Engineer: This site mixes exposed leucine, phenylalanine and valine side chains with acidic groups, lysines and loop backbone. How can a binder cover the greasy parts without stranding polar groups away from water? The target is a type II secretion system GspE N-terminal domain-containing protein from unclassified Elusimicrobiota, and the binder is a 65-residue minibinder.

Target: MTGEEKQLTDILIKAGKLDAGQVEQARLYTLQNSCRIAQALIRLSYVTDEDVAVAVSKIHKVPYASLKNNLLDPELGQGLEKLVDFEFARDNLIVPLFVEERQFQVAMVHPTNYLVREAVRVRSGCAVEALVGTEAEIVLTIAKLYQGGQTF

Starting binder: SAEELIEELRAAINETHDPEKAAAVFKALQGTREAKRALRKFLRENPPSGDEKVDEVYTYILIPQ

Analyst: All the structures and binding changes here are computed, and none is confirmed by measurement. We compare each variant with the working design, the best so far.

Engineer: Before I order Gln30Ser with Lys36Thr, do they hurt binding?

Analyst: Yes, predicted binding suffers. Binder Gln30 hydrogen-bonds to target Asn69 and Asn70, and Lys36 forms a salt bridge with target Asp73. The variant has no reliable pose. Shorter side chains may fall out of reach, but neither substitution can be blamed alone.

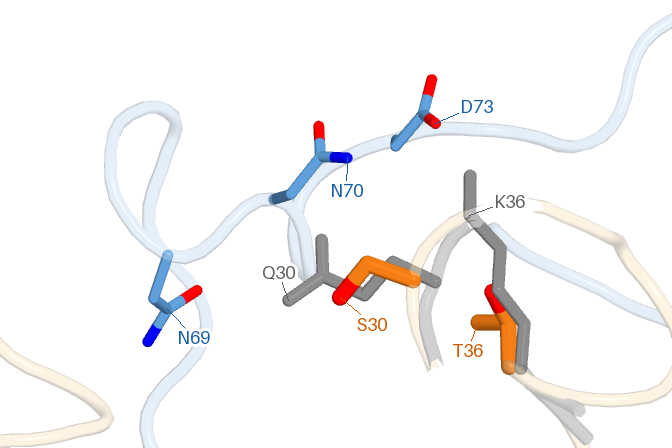
Gln30Ser and Lys36Thr, overlaid on the earlier pose, near target Asn69, Asn70 and Asp73, with old side chains gray, new ones orange and target residues blue. Throughout, dashed lines are the polar contacts of just the one model drawn; the discussion ignores those that don't recur across predictions.

Engineer: Would you expect Arg40Lys to destabilise the complex?

Analyst: No, predicted stability holds. In helix 3, lysine keeps arginine's hydrogen bond to the target's Asp73 backbone and its contact with Gln105. Losing target Phe98, and binder Arg33's salt bridge, seems to cost little.

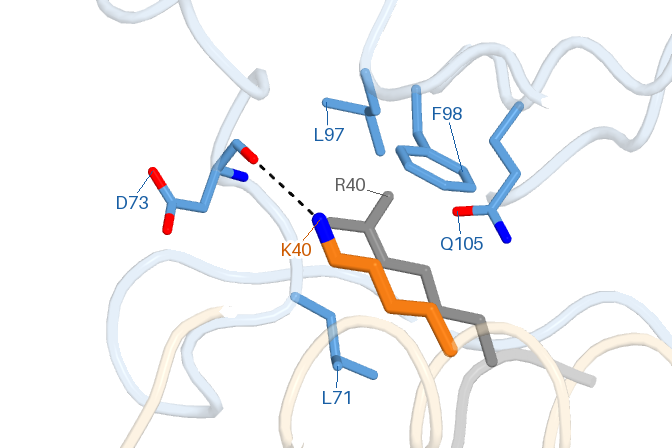
Arg40Lys near target Asp73, Phe98 and Gln105.

Engineer: Rate Leu43His for affinity.

Analyst: Negative, most likely. Binder Leu43 rests against target Leu71, and with histidine the model finds no convincing placement. A polar ring probably suits that greasy spot poorly.

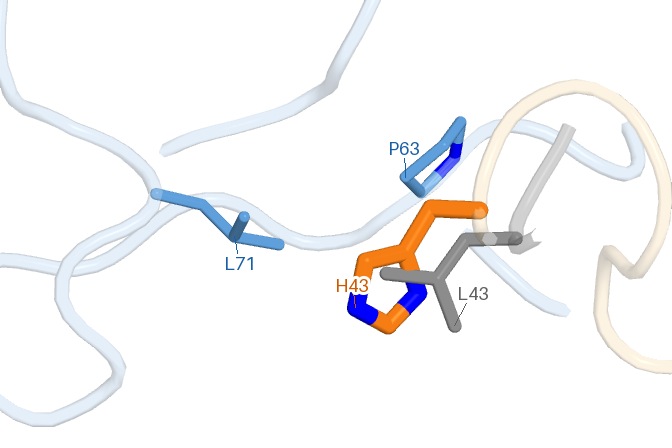
Leu43His near target Pro63 and Leu71.

Engineer: Does Arg33Thr with Glu52Tyr hurt binding?

Analyst: No, the prediction is essentially neutral. Arg33's salt bridge to target Glu75 gives way to a glancing contact, while binder Arg37 comes against Glu75, perhaps compensating. Neither residue at binder position 52 steadily engages the target.

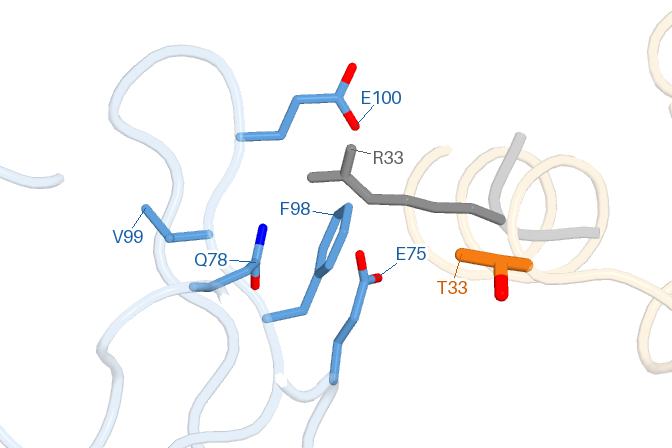
Arg33Thr near target Glu75 and Phe98.

Engineer: Would Arg33Phe with Lys36Glu destabilise the complex?

Analyst: Yes, it is predicted to be less stable. The substitutions remove the positive partners of target Glu75 and Asp73, and no dependable pose emerges. Glutamate may repel Asp73, though its effect is not isolated.

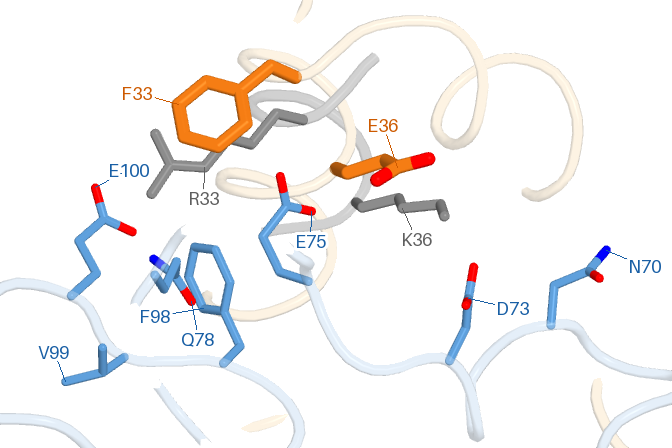
Arg33Phe and Lys36Glu near target Asp73 and Glu75.

Engineer: Positive, negative or null for Lys36Leu with Gln65Asp?

Analyst: Null, by prediction. Leucine gives up the salt bridge to target Asp73. At the binder's tail, Asp65 makes a backbone hydrogen bond to target Lys68, which glutamine only grazes. The bridge may be dispensable, or the changes may cancel.

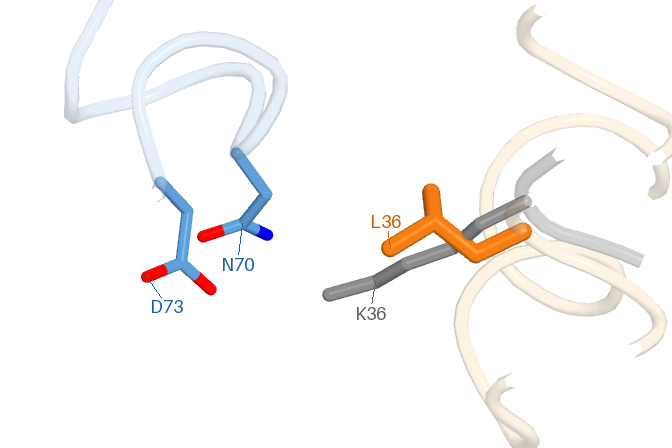
Lys36Leu near target Asn70 and Asp73.

Engineer: Before I order Phe26Met, does it hurt binding?

Analyst: Yes, modelled binding weakens. Phe26, in binder helix 2, lies against target Asn69 and Leu71, while methionine leaves the pose uncertain. A flexible chain may be a poor replacement for a flat ring.

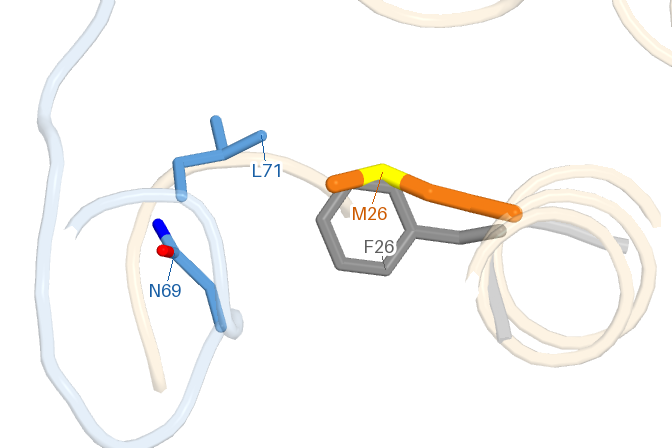
Phe26Met near target Asn69 and Leu71.

Engineer: Would you expect Phe26Tyr to destabilise the complex?

Analyst: No, computed stability stays about the same. Tyrosine keeps the ring but trades phenylalanine's packing for a hydrogen bond to the target's Asn69 backbone. Binder Gln30 loses its own bond there, suggesting an exchange with no net gain.

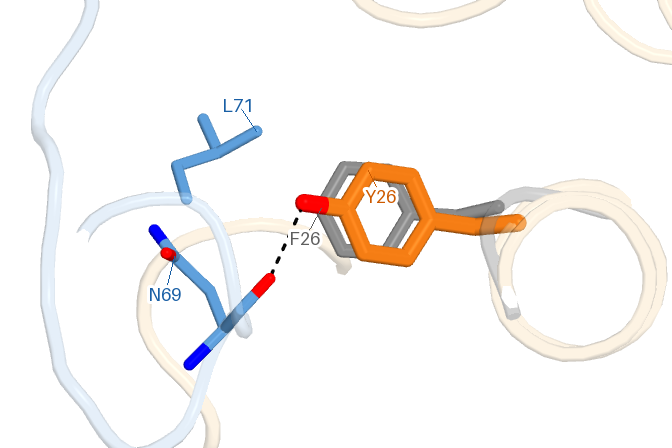
Phe26Tyr near target Asn69 and Leu71.

Engineer: Rate Arg44His for affinity.

Analyst: Positive, according to the prediction. Both side chains touch target Glu129 from helix 3, and binder Leu39 now reaches target Leu71. The compact ring may let the helix settle differently, but the contacts explain little. His44 enters the working design.

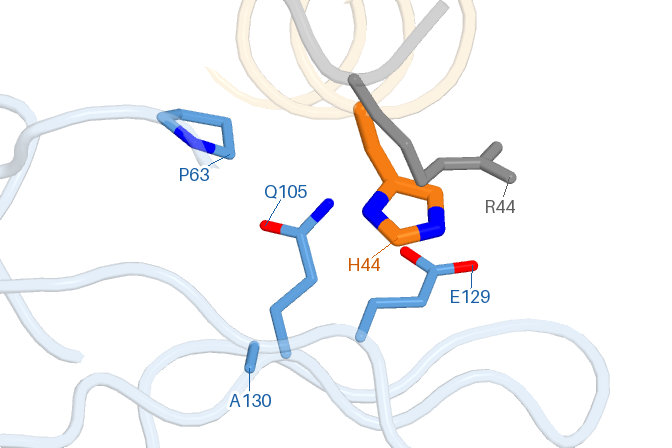
Arg44His near target Gln105 and Glu129.

Engineer: Does Arg40Tyr hurt binding?

Analyst: No, it is predicted to help greatly. Arginine bonds to the target's Asp73 backbone and touches Gln105. Tyrosine bonds to the Leu71 backbone instead and lies against Phe98, Gln105 and Leu131. Its ring probably covers this largely nonpolar patch better than arginine or lysine, while still offering a hydrogen bond. Binder Arg33 and His44 gain bonds to target Val99 and Gln105, respectively, though Leu39 loses its contact. Tyr40 carries forward.

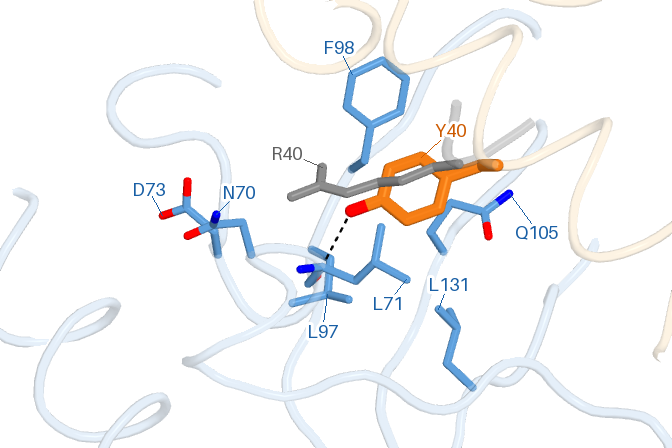
Arg40Tyr near target Leu71, Phe98, Gln105 and Leu131.

Engineer: Would Pro48Tyr with Leu62Tyr destabilise the complex?

Analyst: No, the model has it stabilised. In a binder loop, Pro48 makes no lasting contact, whereas Tyr48 meets target Ser57 and Lys58 and forms a backbone hydrogen bond to Lys61. In helix 4, Tyr62 keeps leucine's backbone bond to target Asn69 and adds packing against Pro63, Tyr64 and Leu71.

Binder Lys36, Arg37 and Tyr40 also gain contacts, while Arg33 lets go of target Phe98 and Val99. Broader coverage plausibly explains the gain, but the credit cannot be divided. Both tyrosines join the working design.

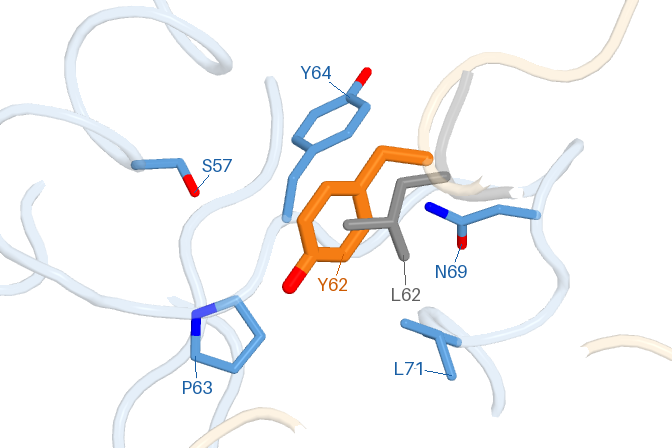
Leu62Tyr near target Pro63, Tyr64, Asn69 and Leu71.

Engineer: Rate Gln30Leu for affinity.

Analyst: Null, most likely. Glutamine's hydrogen bond to the target's Asn69 backbone is replaced by leucine resting against Asn70, apparently an even trade.

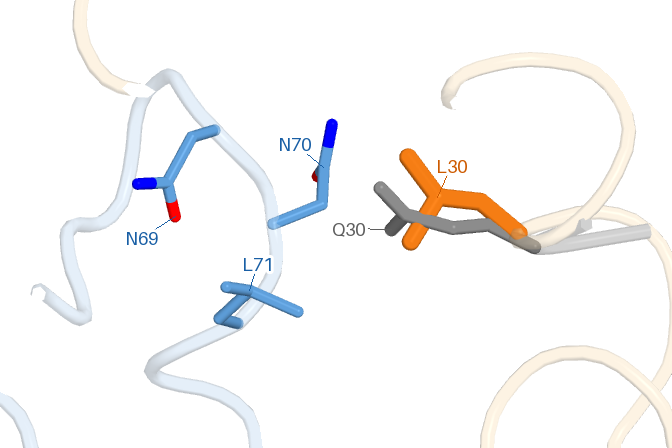
Gln30Leu near target Asn69 and Asn70.

Engineer: Before I order Gln30Met, does it hurt binding?

Analyst: No, predicted binding hardly changes. Methionine gives up the same bond and touches target Asn70 and Leu71. Packing seems able to stand in for hydrogen bonding here, without bettering it.

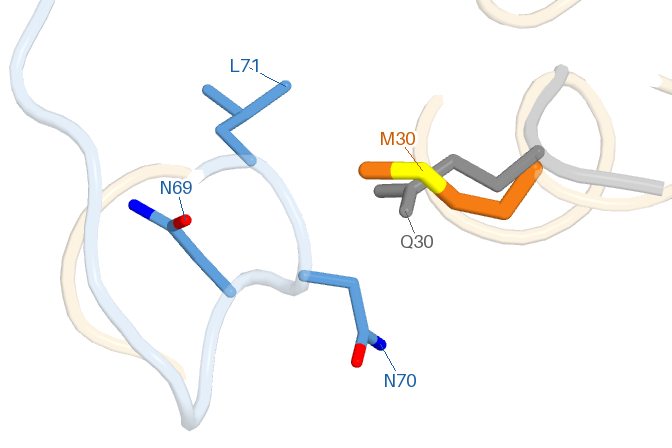
Gln30Met near target Asn69, Asn70 and Leu71.

Engineer: Would you expect Ile63Trp to destabilise the complex?

Analyst: Yes, the complex is likely destabilised. Near the binder's tail, Ile63 sits against Glu50 and Val54 on a target helix. Tryptophan keeps only Glu50, perhaps because it is too bulky to nestle beside the valine.

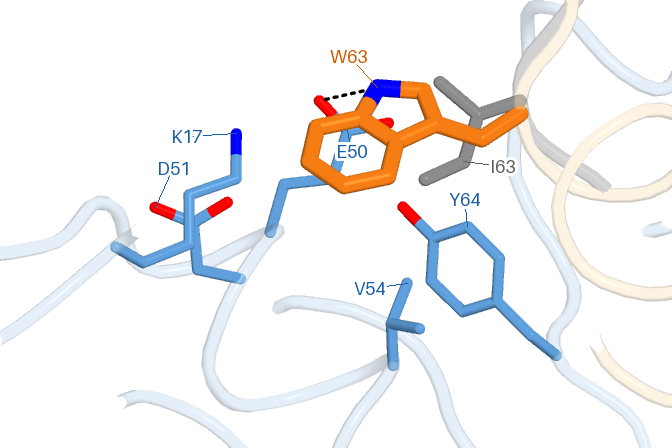
Ile63Trp near target Glu50 and Val54.

Engineer: Positive, negative or null for Tyr40Leu with Ile63Asn?

Analyst: Negative, by prediction. Leucine keeps target Leu71 and Phe98, but loses tyrosine's hydrogen bond and its reach to Leu97, Gln105 and Leu131. Asparagine merely brushes target Val54 and Tyr64, and binder Leu43 loses target Leu71. Either substitution could be responsible, since both shrink the contact surface.

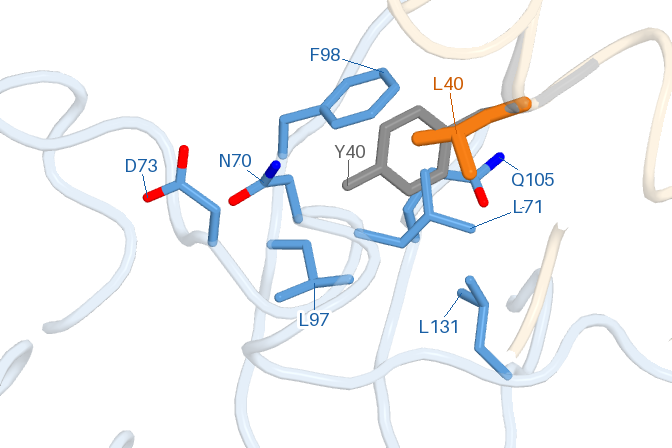
Tyr40Leu near target Leu71, Leu97, Phe98, Gln105 and Leu131.

Engineer: Does Arg37Asn hurt binding?

Analyst: No, it is essentially neutral in the model. Asparagine still touches target Phe98 and Glu100 but lacks arginine's salt bridges to Glu75 and Glu100. Binder Lys36 shifts from target Asn70 and Asp73 to Glu75, so these charge pairings may be interchangeable.

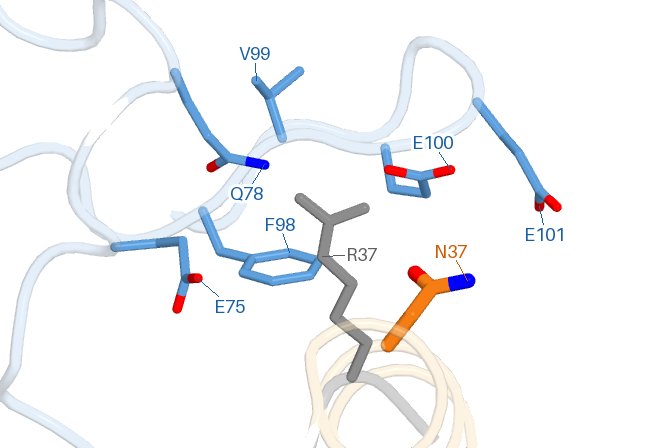
Arg37Asn near target Glu75, Phe98 and Glu100.

Engineer: Would His44Ile destabilise the complex?

Analyst: No, predicted stability is about unchanged. Isoleucine retains target Pro63 and Glu129, but loses histidine's contacts with Ala130 and Leu131 and its hydrogen bonds to Gln105 and Glu129. Binder Arg37 and Tyr40 also shed some packing. The contacts don't explain this tolerance.

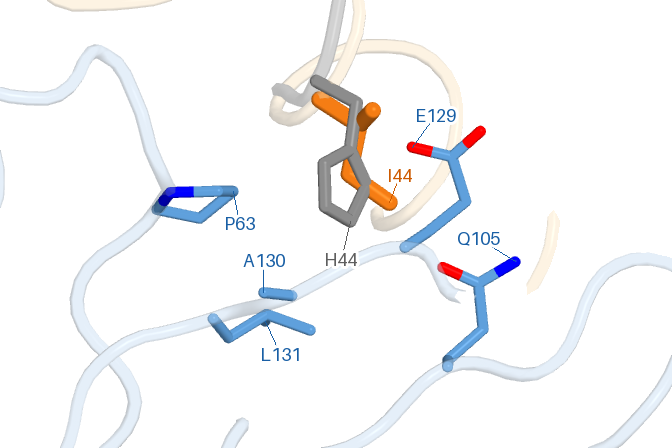
His44Ile near target Pro63, Gln105 and Glu129.

Engineer: Which design comes out best overall?

Analyst: The one carrying Arg40Tyr, Arg44His, Pro48Tyr and Leu62Tyr. It is predicted to bind far better than the start, with a confidently modelled interface.

Final binder: SAEELIEELRAAINETHDPEKAAAVFKALQGTREAKRALYKFLHENPYSGDEKVDEVYTYIYIPQ

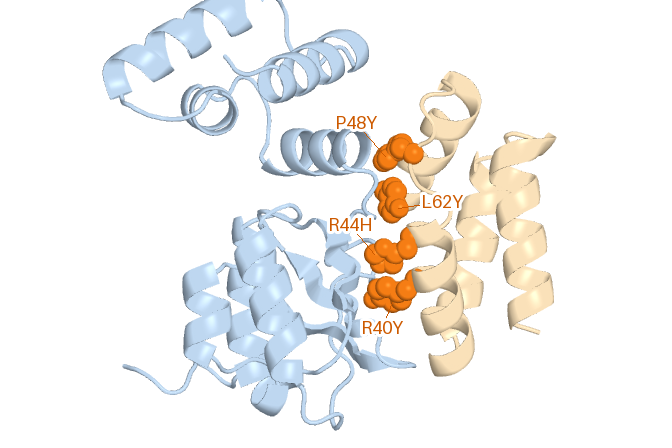
The whole final complex, with the target pale blue, the binder pale orange and side chains that differ from the start as orange spheres.

Engineer: So what does this target want from a binder?

Analyst: The predictions favor nonpolar coverage around target Leu71 and Phe98, backed by hydrogen bonds to loop backbone. The clearest preference is tyrosine at binder position 40. Around it, they favor an aromatic ring at 26, leucine at 43, isoleucine at 63 and the tyrosines at 48 and 62 as a pair. At 44, histidine is favored over arginine, and isoleucine does about as well. Position 30 accepts glutamine, leucine or methionine.

Positive residues at 33, 36 and 37 complement the target's acidic groups, though no single salt bridge appears essential. The predictions argue against methionine at 26, histidine at 43 and tryptophan at 63. They also disfavor shortening 30 and 36 together, combining Phe33 with Glu36, and pairing Leu40 with Asn63.